# Editing a nanobody against a YdhG-like domain-containing protein

The starting design was a 122-residue nanobody set against a mostly helical face of a YdhG-like domain-containing protein.

Target: MRSAPSSPRTSEGEIIKDIDEYVTRHLTEPQSSIVGAVRALMAAHAPGAHEVISRGSPAWEGKKMIAIISRSKTHITLAFARGAEFKDPHGLLDGVGKTTRHVKLKTVSDVEDARLVDYVRQAVALDAQ

Starting nanobody: QVQLQESGGGLVQAGGSLRLSCAASGSISGLNVMGWYRQAPGKEREFVATIFSSGRTNYADSVKGRFTISRDNAKNTVYLQMNSLKPEDTAVYYCAVFVGYRGSGGLLKEYWGQGTQVTVSS

A model of the two together, with the target as the first chain:
Amino acid sequence: MRSAPSSPRTSEGEIIKDIDEYVTRHLTEPQSSIVGAVRALMAAHAPGAHEVISRGSPAWEGKKMIAIISRSKTHITLAFARGAEFKDPHGLLDGVGKTTRHVKLKTVSDVEDARLVDYVRQAVALDAQ
Amino acid sequence: QVQLQESGGGLVQAGGSLRLSCAASGSISGLNVMGWYRQAPGKEREFVATIFSSGRTNYADSVKGRFTISRDNAKNTVYLQMNSLKPEDTAVYYCAVFVGYRGSGGLLKEYWGQGTQVTVSS
């Protein structure tokens, strides 16, 4: 098994330790509010998962990685590590990777969508297997 | 510091109704989710219903159509109206609040009530 890569560094040479620091150092509105809403969503619907920084990005880990965030100028991407296994009658999941699927979140309202809650619950159920 | 106080539990016959309330002391402004969770003896705590600060709601499949979550932001109170109660709804019901962002200092905070017993007899 190859060793994990070292923690990513900030432009100031500091390692991001947690999601609070990530938000403070890397995000502005509306990204900050979107990530805050995702944190509340995950706490409410994925209580067995814990917050980590993975390769410099906010992530949620149960037995294994459930979800990870990436940022862009226009949105926050929430990627589900096993999203390809989800039942997706809603058609909101995007991506072509082998296992990962994602949603793009442009507003806090996008986080509050019942379809996203459904995906989080599926991620938790798969991790429990 | 936020403290949560549940009320409204009790004994009710199957088919009956109860309304739970959970009042928060202290500030819970910001992006948050309030919710109800339940734990029956010998079982793990399970999600029942959640409501975002915007008013959007989510329900466990087992309670859809029977339970309604609502919130009164002016009173910092969340409610669970439980109709058509069944013996399998018997559990200790906990309210919780998850605050994910308050502007500066945006630590995730989660608060739990002490629980209120709901017993549904056949």
């Amino acid at each position: 098994m190859r060793s994990a890569p070292s923690s990513p560094r900030t432009s100031e040479g500091e390692i991001i330790k947690d999601i609070d620091e990530y938000v403070t150092r890397h995000l502005t509105e509306p990204q900050s509010s979107i990530v805050g809403a995702v944190r509340a969503l995950m706490a409410a619907h994925a209580p067995g998962a814990h917050e980590v920084i993975s390769r410099g990005s906010p992530a949620w880990e149960g037995k294994k990685m459930i979800a990870i965030i990436s940022r862009s100028k226009t949105h926050i991407t929430l990627a589900f590590a096993r999203g390809a296994e989800f039942k997706d009658p809603h058609g909101l999941l995007d991506g072509v990777g082998k296992t990962t699927r994602h949603v793009k979140l442009k507003t806090v309202s996008d986080v509050e969508d019942a379809r996203l809650v459904d995906y989080v619950r599926q991620a938790v159920a798969l991790d429990a297997q | 510091q936020v403290q949560l106080q549940e009320s409204g539990g009790g004994l009710v016959q199957a088919g009956g109704s109860l309304r739970l309330s959970c009042a928060a002391s202290g500030s819970i402004s910001g992006l948050n989710v309030m919710g109800w969770y339940r734990q029956a003896p010998g079982k793990e705590r399970e999600f029942v219903a959640t409501i975002f600060s915007s008013g959007r709601t989510n329900y466990a499949d087992s309670v859809k159509g029977r339970f309604t979550i609502s919130r009164d932001n002016a009173k910092n109170t969340v409610y669970l109206q439980m109709n058509s109660l069944k013996p399998e709804d018997t559990a200790v019901y906990y309210c919780a609040v998850f605050v994910g962002y308050r502007g500066s200092g945006g630590l995730l905070k989660e608060y739990w009530g002490q629980g209120t017993q709901v017993t549904v007899s056949s």

All structures and binding effects here came from computation, not experiment. Numbering is sequential along each chain, without an antibody scheme.

The nanobody's Val33, Phe98 and Leu108 covered an alanine patch formed by target Ala40, Ala43 and Ala44. CDR2 met target His45, Glu112 and Val117, while CDR3 reached target Asp20 and Arg39. Edits were carried forward only where noted.

## CDR2 beside target Val117

In trial 1, F52L was predicted to hinder binding severely. Phe52 had rested against target Glu112 and Val117; leucine kept Glu112 but traded Val117 for Leu41. Hydrophobicity alone apparently could not replace the broad ring.

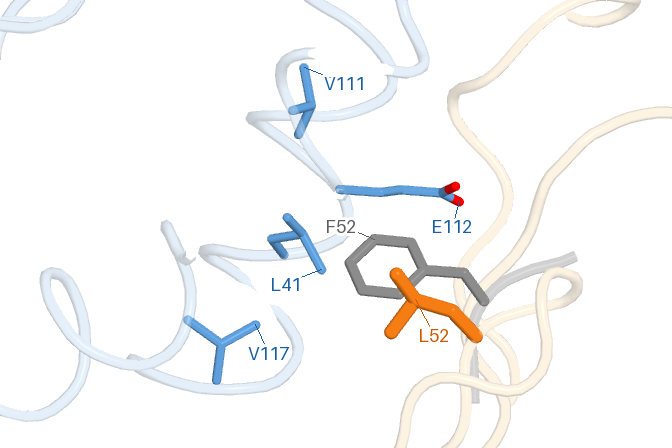
F52L near target Leu41, Glu112 and Val117, with the old side chain gray, the new one orange and target residues blue. The close-ups each come from a single predicted structure, whose polar contacts are dashed; the text follows the consensus of the predictions, so the two can differ.

Under F52M, in trial 2, the modelled interface became weaker. Methionine met target Leu41 and Ala44 instead, the pose shifted, and binder Tyr37 lost its hydrogen bond to the Ala44 backbone, although binder Thr50 gained one. A flexible chain may have located CDR2 less firmly.

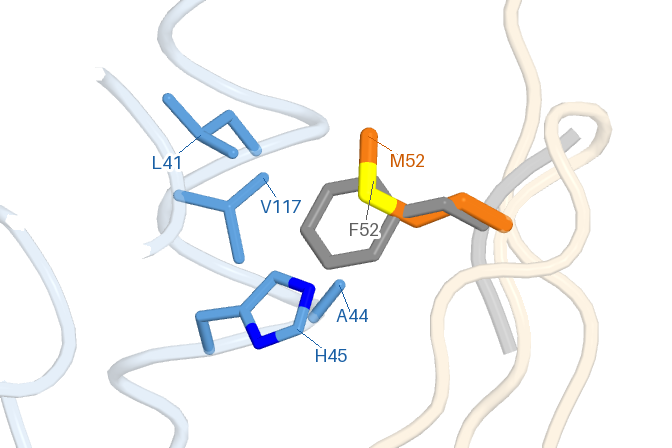
F52M near target Leu41, Ala44 and Val117, with the old binder overlaid on the new pose.

## CDR1 and CDR3 along the helices

With L31I/N32Y/G106Y/E110T in place, trial 3 had stronger predicted binding and became the running best. Unlike the unengaged Asn32, Tyr32 lay against target Ala37, Ala40 and Val108 and hydrogen-bonded to Glu112. Tyr106 kept glycine's backbone bond to target Arg39, adding contact with Val23, Ser32 and Ser33 and a hydrogen bond to Glu29.

Ile31 lost leucine's contacts with target Ser33 and Val108, and Thr110 only grazed target Ala43. The tyrosines, each offering a ring and a hydroxyl, were plausible contributors, but no edit was isolated.

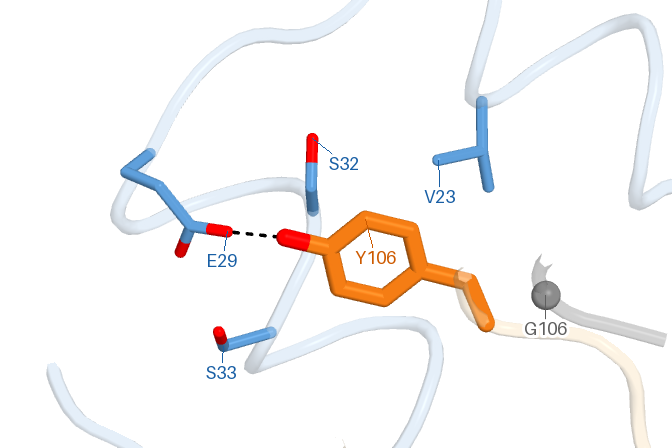
G106Y near target Val23, Glu29, Ser32 and Ser33.

Predicted binding strength for trial 4, Y32L/T50I, was far below the running best. No reliable pose emerged, so the new contacts were unknown. The edits removed the hydroxyls that had bonded to target Glu112 and His45, and either change could have mattered.

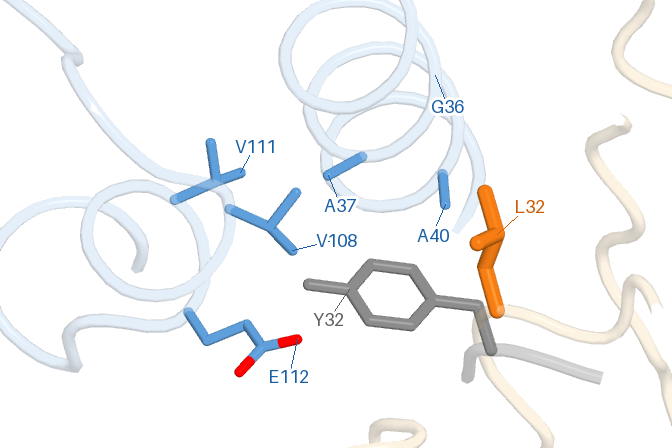
Y32L with target Ala37, Ala40, Val108 and Glu112.

In trial 5, V33I helped predicted binding and was kept. Val33 by then only brushed target Ala40 and Ala44, whereas isoleucine sat firmly against both. Small alanines leave room for a partner's side chain, and the extra methyl group probably filled that space.

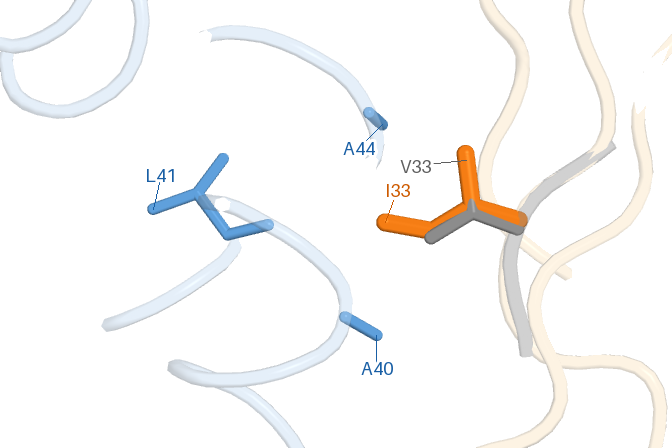
V33I near target Ala40, Leu41 and Ala44.

Under Y32H/Y101E, in trial 6, the computed interface weakened. His32 held none of Tyr32's contacts, and Glu101 abandoned Tyr101's place on target Ser33, Gly36, Ala37 and Val108, which binder Ile31 partly took over. Smaller, more polar side chains may have suited this largely uncharged surface poorly in combination.

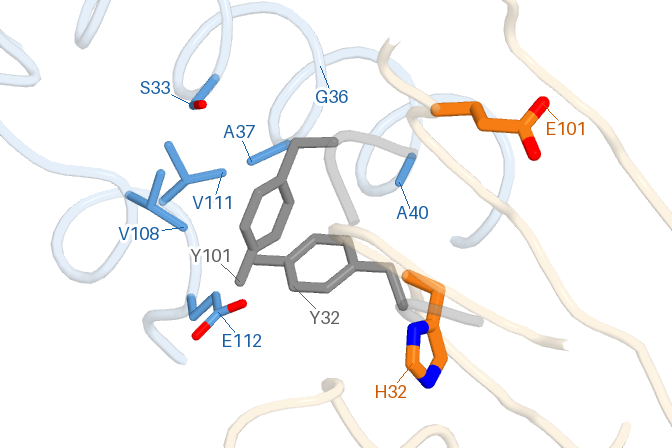
Y32H/Y101E near target Ser33, Ala37, Val108 and Glu112.

## CDR3 around target Asp20 and Arg39

With Y106R in trial 7, predicted binding was about the same as for the running best. Arginine kept contact with target Val23 but lost Ser32 and the hydrogen bonds that Tyr106 then made to target Thr24 and Arg39. The contacts did not explain why this cost so little.

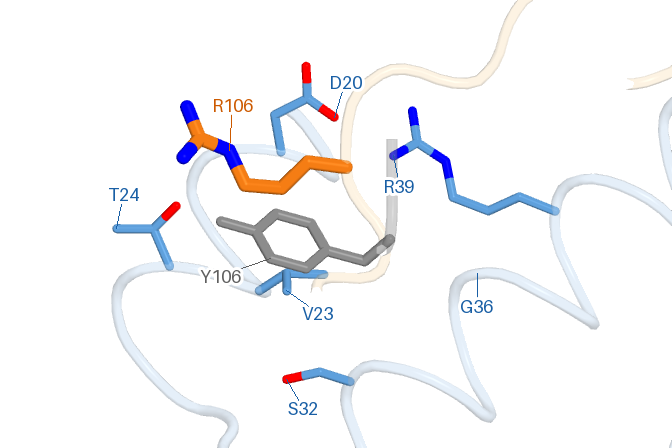
Y106R near target Val23, Thr24, Ser32 and Arg39.

Computed binding strength rose with G100I/L107R in trial 8, giving a new running best. Ile100 settled onto target Gly36 and Ala40, which glycine had only skimmed. Arg107 kept leucine's contact with target Asp20 and added a salt bridge.

Binder Gly105 also gained a backbone hydrogen bond to target Arg39, while binder Tyr101 lost contacts. Better nonpolar packing, charge pairing or both could have supplied the gain.

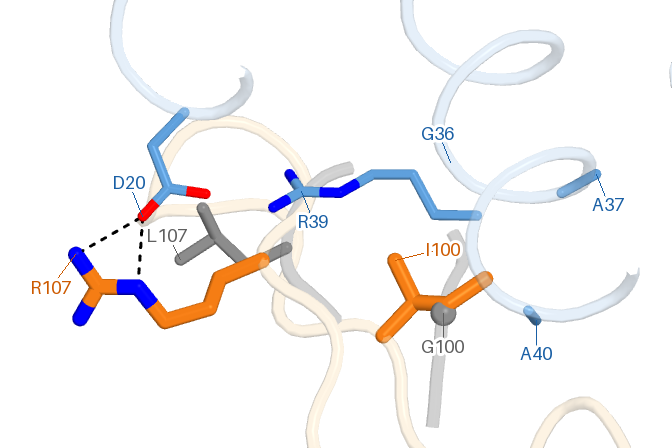
G100I/L107R near target Asp20, Gly36, Arg39 and Ala40.

## The alanine patch and the CDR2 flank

In trial 9, R56H/L108F was predicted to hinder binding greatly. His56 retained little of arginine's contact with target Glu112. Phe108 added target Ala43 to leucine's Arg39 and Ala40, but binder Ile100 left Ala40, and binder Gly105 and Tyr106 lost hydrogen bonds. Despite new contacts with target Arg121, the design perhaps suffered from crowding in CDR3 or from losing a positive charge beside Glu112.

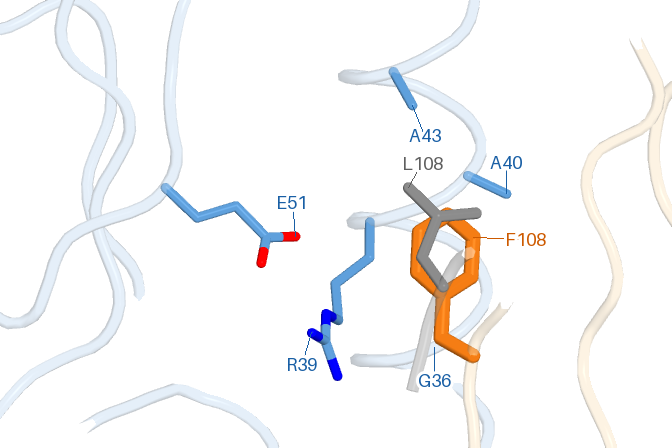
L108F near target Arg39, Ala40 and Ala43.

Under N58S/F98Y, in trial 10, the modelled interface became neither stronger nor weaker. Ser58 still met target Val117, and Tyr98 still covered target Ala43 and Ala44. Both conservative replacements seemed to do the old jobs, though binder Ile100 lost contact with target Ala40.

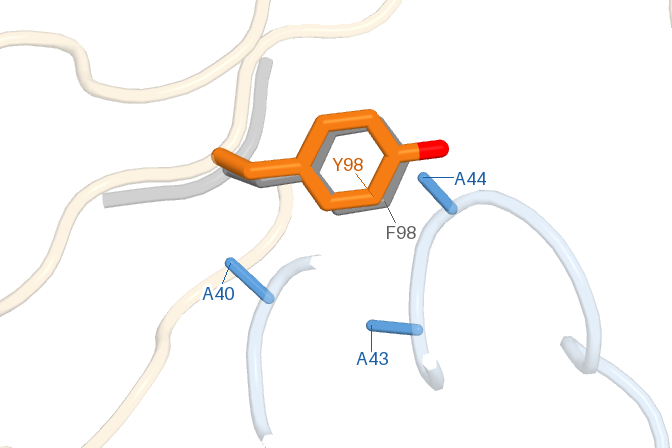
F98Y near target Ala40, Ala43 and Ala44.

With F52M, now on the running best of trial 11, predicted binding was far weaker. Methionine kept target Glu112 but lost Val117. Every replacement of Phe52 had lost that contact, suggesting that the ring's reach to Val117 mattered.

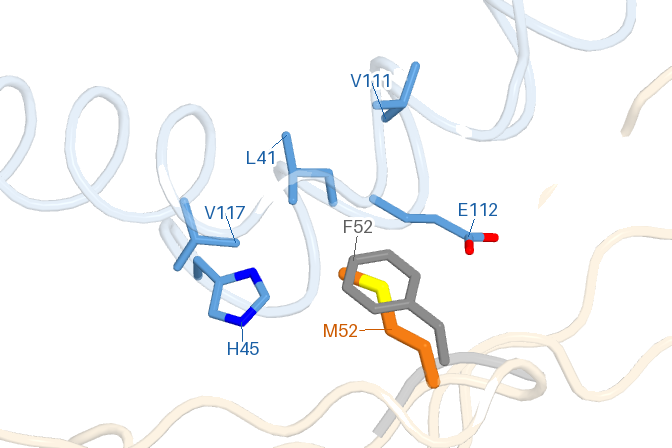
F52M near target Leu41, Glu112 and Val117.

## Around target Asp20 and Glu112

Predicted binding strength for trial 12, Y59Q/R107H, was level with the running best. Gln59, like tyrosine, hardly reached target Arg121. His107 replaced the salt bridge to target Asp20 with a hydrogen bond, so a polar partner may have sufficed there.

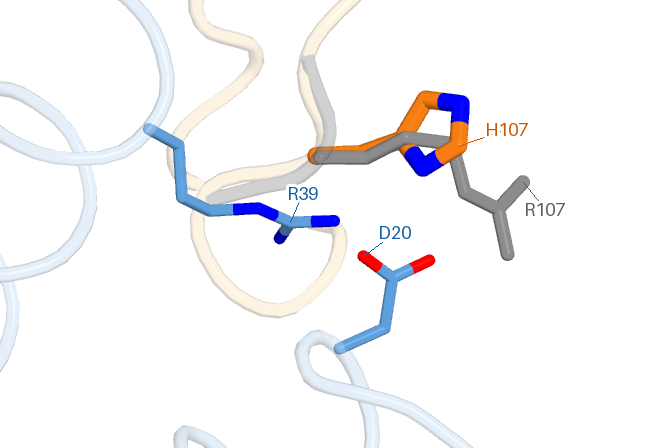
R107H near target Asp20 and Arg39.

In trial 13, Y32R/S54K/G105E/L108W sharply hindered computed binding. Arg32 formed a salt bridge with target Glu112 but gave up tyrosine's packing, and Lys54 bonded to target Ser109 instead of Glu112. Glu105 and its neighbor Tyr106 lost their backbone bonds to target Arg39. Trp108 kept Arg39 but left target Ala40 for Ala43 and Glu51. New charge pairs apparently could not offset the lost fit, though no single edit could be blamed.

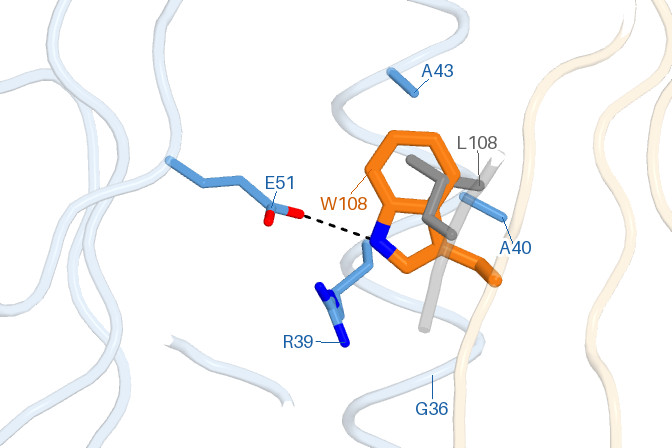
L108W near target Arg39, Ala40, Ala43 and Glu51.

Under Y32H/L108V, in trial 14, predicted interface strength was essentially unchanged. Val108 preserved leucine's contacts with target Arg39 and Ala40. His32 lost target Val108 and Glu112 but, unlike in trial 6, stayed on Ala37 and Ala40. Covering those alanines may have mattered more than bonding to Glu112.

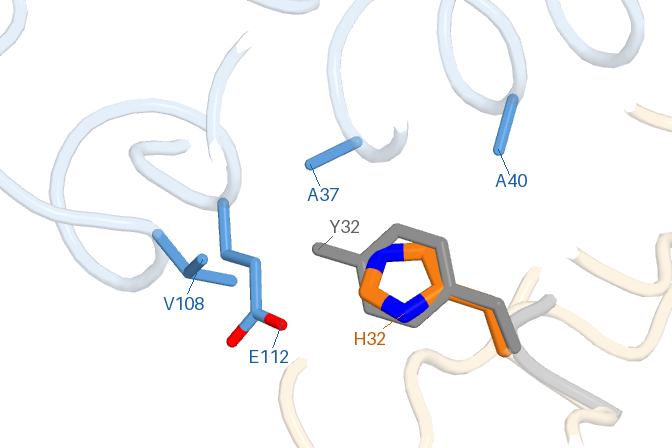
Y32H near target Ala37, Ala40, Val108 and Glu112.

With S54F/S104Y in trial 15, expected binding was weaker than for the running best. Phe54 leaned on target Val108 and Glu112 but could not supply serine's hydrogen bond to the carboxylate. Binder position 104 remained only loosely near target Asp20, making the lost bond a likelier, though unproven, cause.

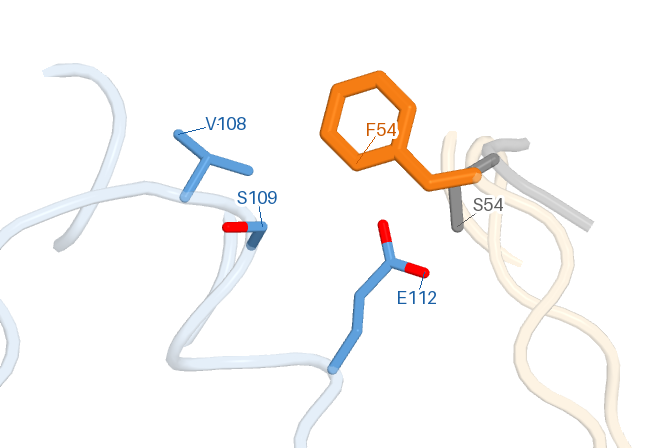
S54F near target Val108, Ser109 and Glu112.

## The whole interface

The best design overall came from trial 8 and carried L31I/N32Y/V33I/G100I/G106Y/L107R/E110T. Its interface was confidently modelled, and its predicted binding was far better than at the start.

Final nanobody: QVQLQESGGGLVQAGGSLRLSCAASGSISGIYIMGWYRQAPGKEREFVATIFSSGRTNYADSVKGRFTISRDNAKNTVYLQMNSLKPEDTAVYYCAVFVIYRGSGYRLKTYWGQGTQVTVSS

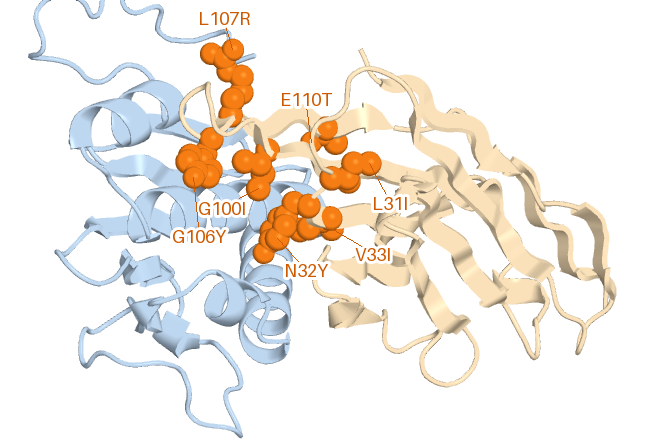
The final complex, with the target pale blue, the binder pale orange and side chains that differ from the start as orange spheres.

The predictions favored snug nonpolar coverage of the target's small helical residues. On the binder, that meant a ring at 32, isoleucine at 33, an aromatic at 98, leucine or valine at 108, and possibly isoleucine at 100. Phe52, against target Val117, was the clearest requirement.

Around that core, the favored designs kept hydrogen bonds from binder Tyr37, Thr50 and Ser54, and offered target Asp20 an arginine or histidine at 107. Binder position 106 accepted tyrosine or arginine.

The predictions argued against leucine or methionine at 52. Less certainly, because the edits came in groups, they also disfavored bulky aromatics at 108, leucine or arginine at 32, glutamate at 101 or 105, and removing the small hydroxyl side chains at 50 and 54.